User: My target is a SKI/SNO/DAC domain-containing protein from Bilateria, possibly just one domain of it, and my binder is a nanobody.

Target: MASPAALMPSAPLVQPPPIQTSNSPPPNTPQNNEVKMVEVRGAKLASFTVKDNELICLPQAFDLFLKHLVGGLHTVYTKLKRLQITPVVCNVEQVRILRGLGAIQPGVNRCKLISRRDFETLYNDCTNAR

Starting nanobody: EVQLVESGGGLVQPGRSLTLSCAASGFTVSDNPVGWYRQAPGKQRELVAAIVLDVTLYADSVKGRFTISRDNAKNSIYLQMNSLRPEDTALYYCARGGVFYRSYSDLVWGQGTQVTVSS

The two are predicted to dock like this:
């Protein structure tokens, strides 16, 4: 019946603003380089967990879900900019892992990751009429 | 000539263990993505486990029960299968190639080794 007091301020009244890191790759650590297979919209994709965020392979998601809606990854990056979504740049080892798994094309040296939530926002933008 | 030869399959009771082996020739297992796949009757081929750049990937259905490994000196990969269940019954294949290639024809396959789990 009585709910406990749910409000416990545990920090000073002034909190630092969130750090806005635009495109620094994650550190090359075993934790960040642990790859998983996750299911998104009925298909399996590669993902990494970075700072507790599940990040999926953006070129793979493009090939599976967006390619028939937009003409190329350039358009995807333009849309992400307008949506104020900053994808995460893979570190070198993450790129090598994705390439070895076949998640990205041979010869690709750069790859970006996107959270599941941000991917759904992008997907909805791609499916809406202009 | 690239070859993969699986061995170690058999008939086992549920709860028991098996080790599958795969001898590779024509390429180096340490330099290539390698993995184990399986196909049960009437089902599509599915990934069981893979190694890419010393990083392993497992299907959810086998996580915690199966372990992929390789021995670079013997140019071989292995699948340790513990706590076997009837639903693990399948033809098990060793393969070279990435997990997300577009078709199975992009993988180089072995002939497979049968694992049957039944009482």

What is the site like?

Model: It combines a target helix carrying R96, I97, G100 and L101, the following loop at G102 and A103, and a patch formed by V35 to M37 and K44 to A46. Numbering is sequential along each chain, with no antibody scheme. All structures and binding outcomes here are computed, not measured.

User: Taking the best design so far as the parent each time, what do V52L and V99L do together?

Model: V52 in the binder's CDR2 rests on target G100 and L101. V99 in CDR3 touches target L101 and shares a backbone hydrogen bond with it. The mutant ranks far worse. It has no reliable predicted placement, so contacts cannot explain the loss, and neither leucine can be blamed alone.

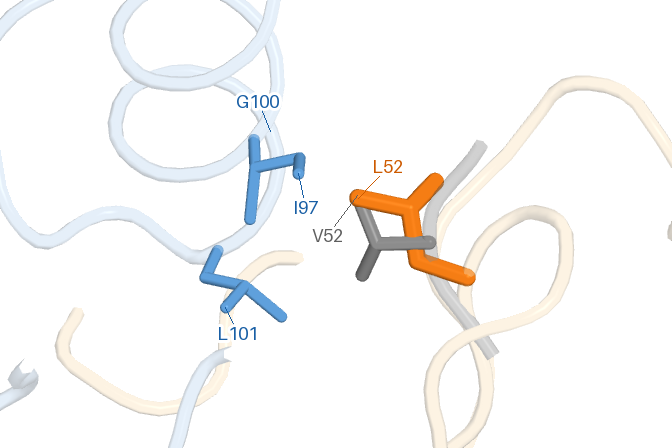
V52L beside target I97, G100 and L101, with the old side chain gray, the new one orange and target residues blue. Throughout, dashed lines are the polar contacts of just the one model drawn; the text goes by what most predictions agree on, which may be fewer bonds.

User: What about Y101A?

Model: Binder Y101, in CDR3, lies against target G102. The mutation is expected to help, and this mutant becomes the parent. Alanine only grazes target L101 and G102, so no new contact explains the gain. Perhaps the loop settles more easily without the bulky ring.

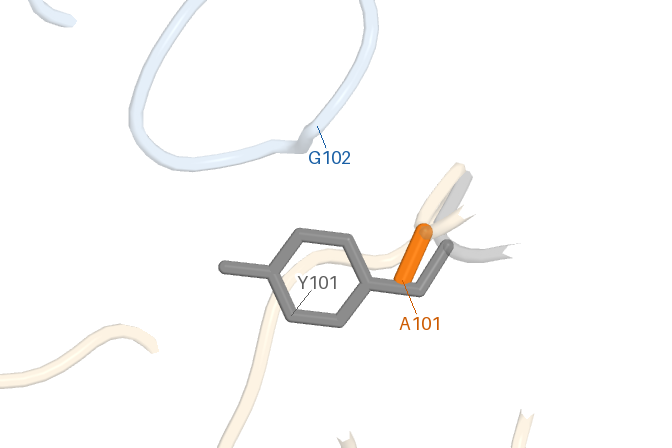
Y101A next to target G102.

User: And G98P?

Model: G98 in CDR3 just brushes target G100, L101 and G102. Proline comes out ahead in the prediction and is carried forward. Its contacts are equally faint, so any benefit may come from restricting the backbone of a flexible loop.

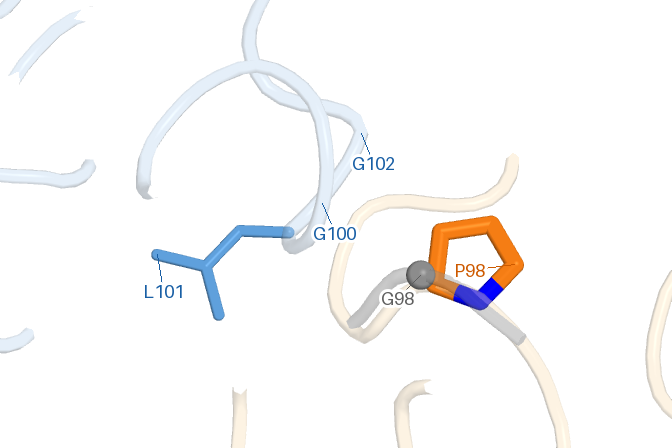
G98P alongside target G100, L101 and G102.

User: How does F100L fare?

Model: F100 in CDR3 nestles among target M37, K44, L45, A46, Q60, L101, G102 and A103, with a backbone hydrogen bond to L101. This mutant ranks far worse. Leucine keeps the hydrogen bond but reaches only M37, A46 and L101. It is still hydrophobic, which suggests that the pocket needs the size and flat shape of the ring.

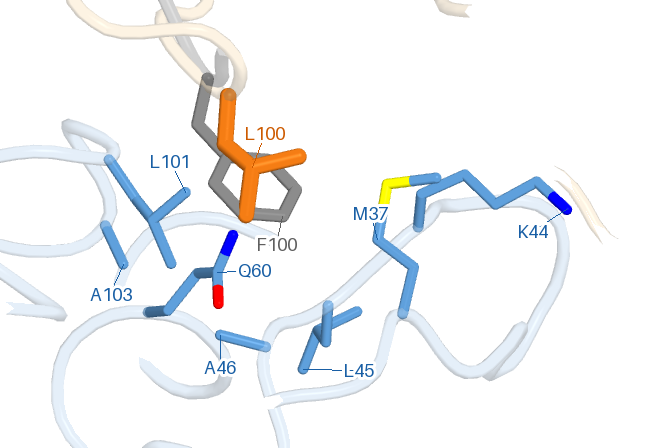
F100L among target M37, K44, L45, A46, Q60, L101 and A103.

User: What if V52F and L57F go in together?

Model: In CDR2, V52 meets target G100 and L101, while L57 lies across target V35, K36 and M37. The pair is expected to hurt badly. F52 touches only G100, F57 trades K36 for L101, and binder L53 loses target I97. The rings may crowd CDR2 out of its fit, though their effects cannot be separated.

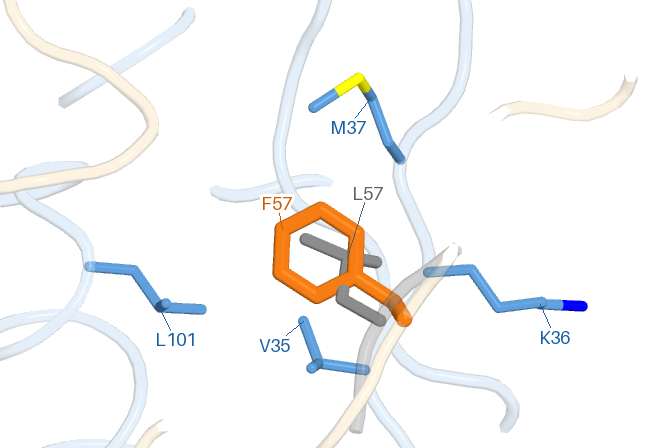
L57F with target V35, K36, M37 and L101.

User: And V99L with F100S?

Model: Both original residues hydrogen-bond to the backbone of target L101, and F100 fills the pocket between it and target A46. The mutant falls far behind, with no dependable model of the complex. Small, polar serine would probably leave that pocket empty, although V99L may contribute too.

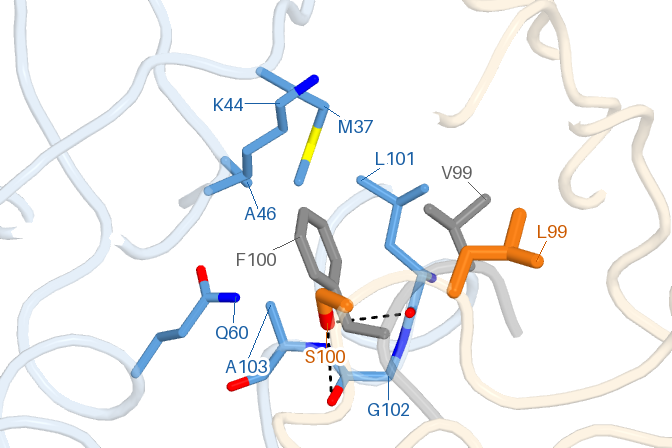
F100S and V99L near target M37, K44, A46, Q60 and L101.

User: What does V55I do?

Model: V55 in CDR2 leans on target I97. Isoleucine ranks worse. It still touches I97, but neighboring binder L53 no longer does. The added methyl group may displace a useful contact without supplying a new one.

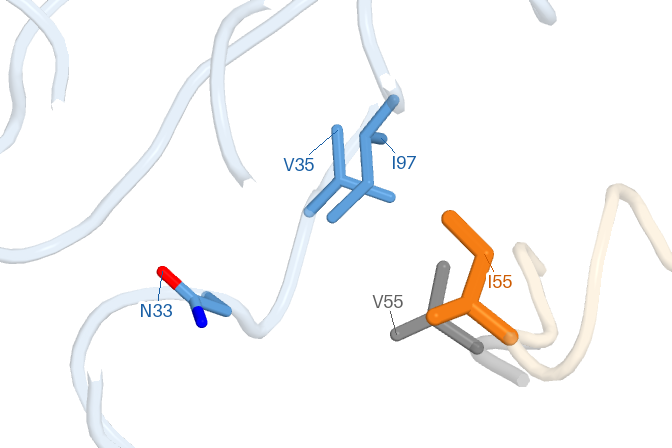
V55I beside target N33, V35 and I97.

User: How about V52W with V99P?

Model: Binder V52 sits on target G100 and L101, and V99 both touches and hydrogen-bonds to L101. The mutant comes out ahead and becomes the parent. W52 covers target I97, G100 and L101 and hydrogen-bonds to the backbone of R96. P99 stays against L101 but, lacking an amide hydrogen, gives up its bond. Elsewhere, binder V55 gains target V35, P98 settles against target G102, and F100 loses target Q60. Tryptophan's broad ring and NH donor plausibly suit this helix, but this pair alone cannot assign the credit.

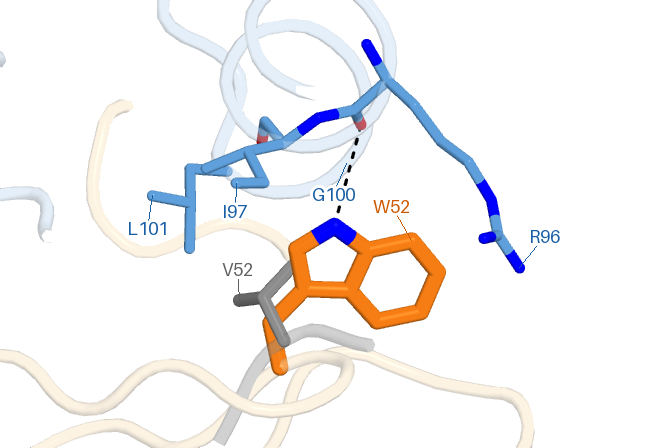
V52W against target R96, I97, G100 and L101.

User: What happens with P99Y and F100I?

Model: Binder P99 contacts target L101, while F100 occupies its pocket by target M37 and A46. Together the mutations are expected to hurt greatly, and the binder's position becomes uncertain. Branched isoleucine may be a poor substitute for the ring, as leucine appears to be, but tyrosine could also disturb the loop.

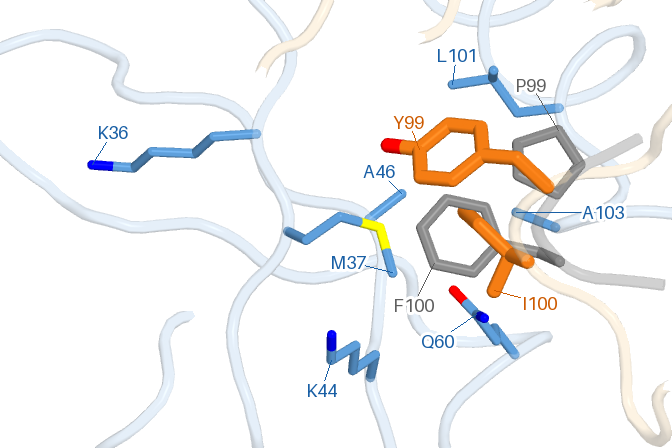
F100I and P99Y near target M37, K44, A46, Q60 and L101.

User: What if P98G restores the glycine?

Model: Binder P98 now rests against target L101 and G102. The mutant ranks about the same, so the parent keeps proline. Glycine only skims target G100, L101 and G102. Proline's earlier advantage seems to depend on context, and P99 may now stiffen the loop enough by itself.

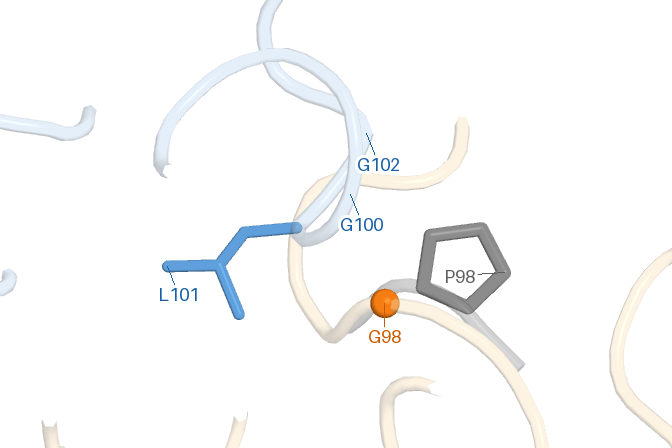
P98G beside target G100, L101 and G102.

User: And the reversion W52V?

Model: Binder W52 spans target I97, G100 and L101 and bonds to the R96 backbone. Valine comes out behind. It retains G100 and L101 but loses I97 and the hydrogen bond, while binder P33 in CDR1 loses G100. Because P99 is unchanged, this isolates a predicted benefit of tryptophan, probably from its reach and its hydrogen bond.

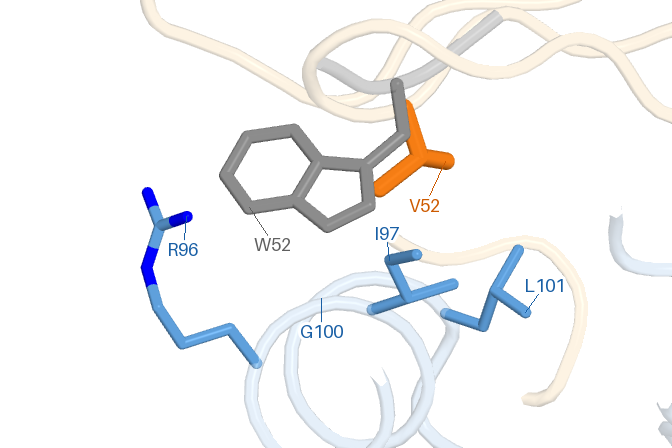
W52V with target R96, I97, G100 and L101.

User: What does W52G do at the same position?

Model: It removes the ring lying along the target helix from R96 to L101. The mutant ranks worse. Glycine hardly reaches target G100 and L101, and the binder shifts: its P33 moves from target G100 to L101, its L53 leaves R96 and I97 for G100, and its V55 picks up L101. The neighbors appear to move into the vacated space without making up for the ring.

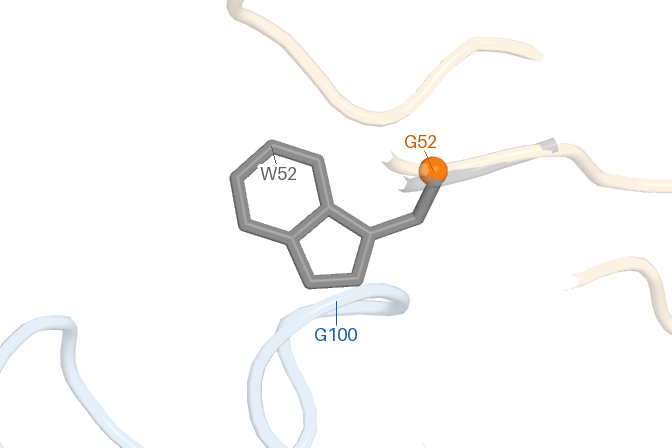
W52G near target G100, with the parent overlaid on the mutant's pose.

User: How do W52F and L57W fare together?

Model: Binder W52 holds the target helix through its ring contacts and the bond to R96, and L57 covers target V35, K36 and M37. The prediction puts this mutant far behind. F52 keeps only G100, W57 lacks the K36 contact, and binder L53 loses target I97. Phenylalanine has no side-chain donor, and a large ring at 57 may fit poorly. Both mutants with F52 also enlarge residue 57, so the cause remains unresolved.

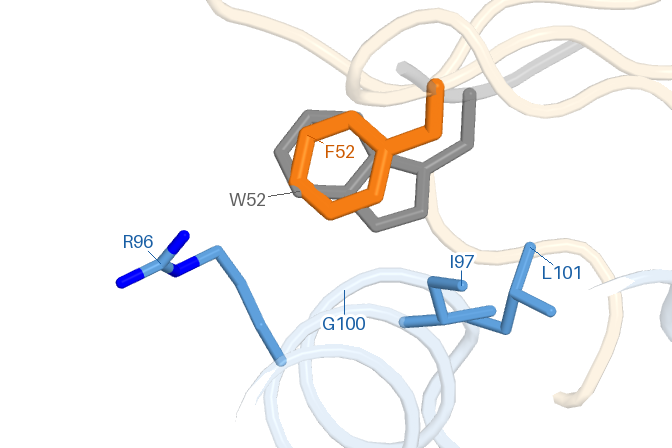
W52F beside target R96, I97, G100 and L101.

User: What about V55A with P98A?

Model: Binder V55 touches target V35 and I97, and P98 touches target L101 and G102. The result is roughly a tie, and the parent stays. A55 retains I97 and A98 retains L101, suggesting that the contacts they give up matter little, unless opposing effects cancel.

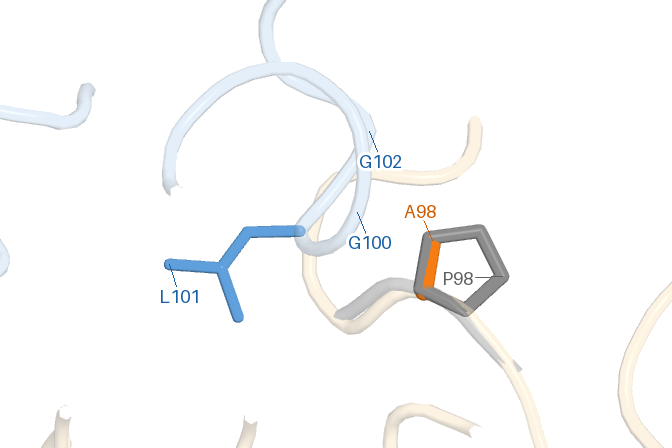
P98A next to target G100, L101 and G102.

User: And L53I with F100R?

Model: L53 in CDR2 lies against target R96 and I97, while F100 sits in the pocket lined by target M37, A46 and L101. This mutant ranks far worse and yields no trustworthy binding geometry. Burying charged arginine in a largely nonpolar pocket is the likely problem, but the effect of L53I is not isolated.

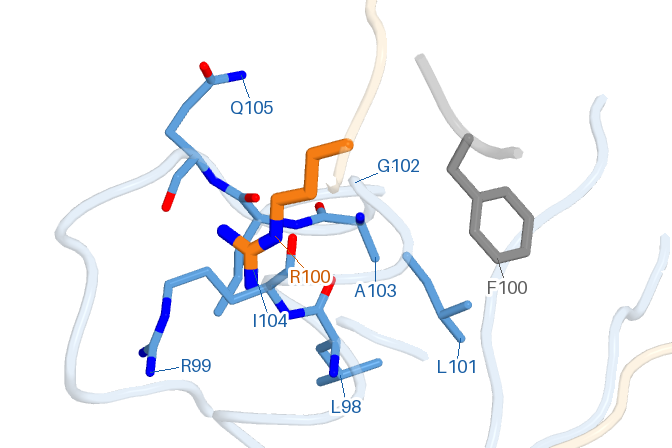
F100R overlaid on the parent's pose, near target L98, R99, L101, A103, I104 and Q105.

User: What does A59L do?

Model: A59 in CDR2 makes only glancing contact with target M37. The mutation is expected to make little difference and is not kept. Leucine does settle against M37, but binder L47, L57 and F100 already contact that methionine, so more coverage may add little.

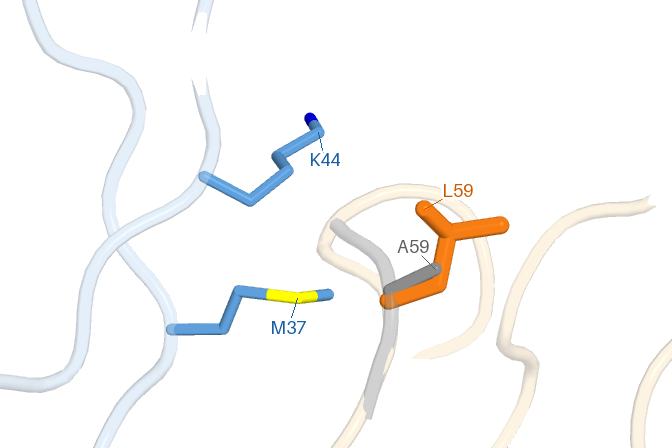
A59L with target M37 and K44.

User: How about L53E?

Model: Binder L53 makes nonpolar contact with target R96 and I97. Glutamate comes out about level, so leucine stays. E53 and binder D54 form salt bridges with R96, but D54 also approaches the like charge of target E93. Binder W52 now leans on R96 while losing its hydrogen bond and I97, and P33 loses target G100. The gains and losses plausibly offset each other.

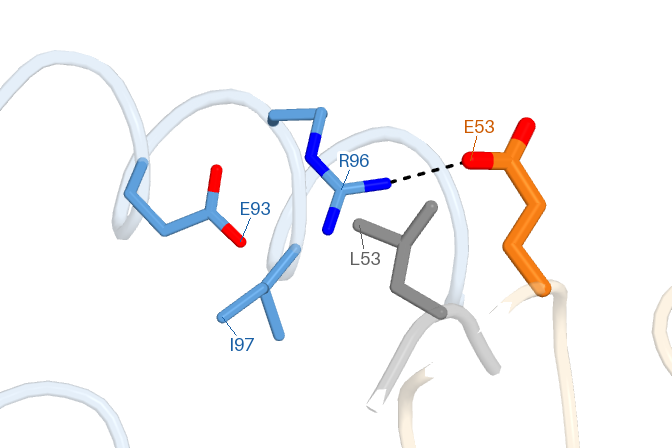
L53E beside target E93, R96 and I97.

User: And P98Q?

Model: Binder P98 sits against target L101 and G102. The ranking is essentially unchanged, and the parent is retained. Glutamine preserves those contacts and hydrogen-bonds to the backbone of target R99 and G100. Binder P33 loses target G100, and binder R102 is no longer close to target K67. The new bonds may merely repay the cost of taking polar groups out of water.

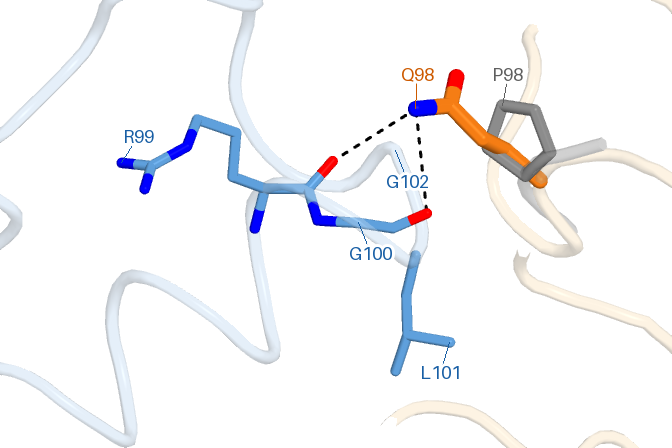
P98Q alongside target R99, G100, L101 and G102.

User: Which design is best overall?

Model: The one carrying V52W, G98P, V99P and Y101A, which ranks far better than the start and has a confidently predicted interface.

Its sequence: EVQLVESGGGLVQPGRSLTLSCAASGFTVSDNPVGWYRQAPGKQRELVAAIWLDVTLYADSVKGRFTISRDNAKNSIYLQMNSLRPEDTALYYCARGPPFARSYSDLVWGQGTQVTVSS

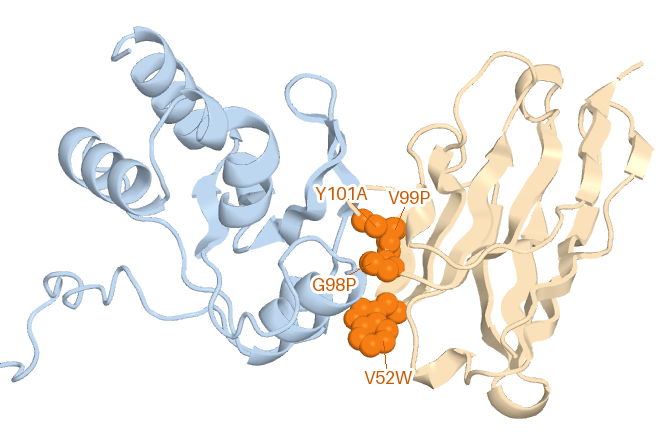
The whole final complex, with the target pale blue, the binder pale orange and side chains that differ from the start as orange spheres.

User: What does this target want from a binder?

Model: The predictions favor two aromatic anchors. Binder F100 fills the pocket around target M37, A46 and L101, and every mutant replacing it ranks far worse, even with leucine alone. Binder W52 lies over the target helix at G100 and bonds to the R96 backbone, outranking valine and glycine.

Around them, the models favor modest aliphatic side chains: leucine at binder 57 over target V35 to M37, and valine at 55, where alanine seems tolerable but isoleucine ranks worse. Position 53 accepts leucine or glutamate. In CDR3, alanine is preferred to tyrosine at 101, and proline at 99 works alongside W52. With those in place, position 98 is permissive. Binder R102 forms a modelled salt bridge with target D63, though its value is untested.

The predictions argue against shrinking either anchor, pairing phenylalanine at 52 with an aromatic residue at 57, or combining leucines at 52 and 99. They favor preserving the fit of the anchors over adding contacts around the edge.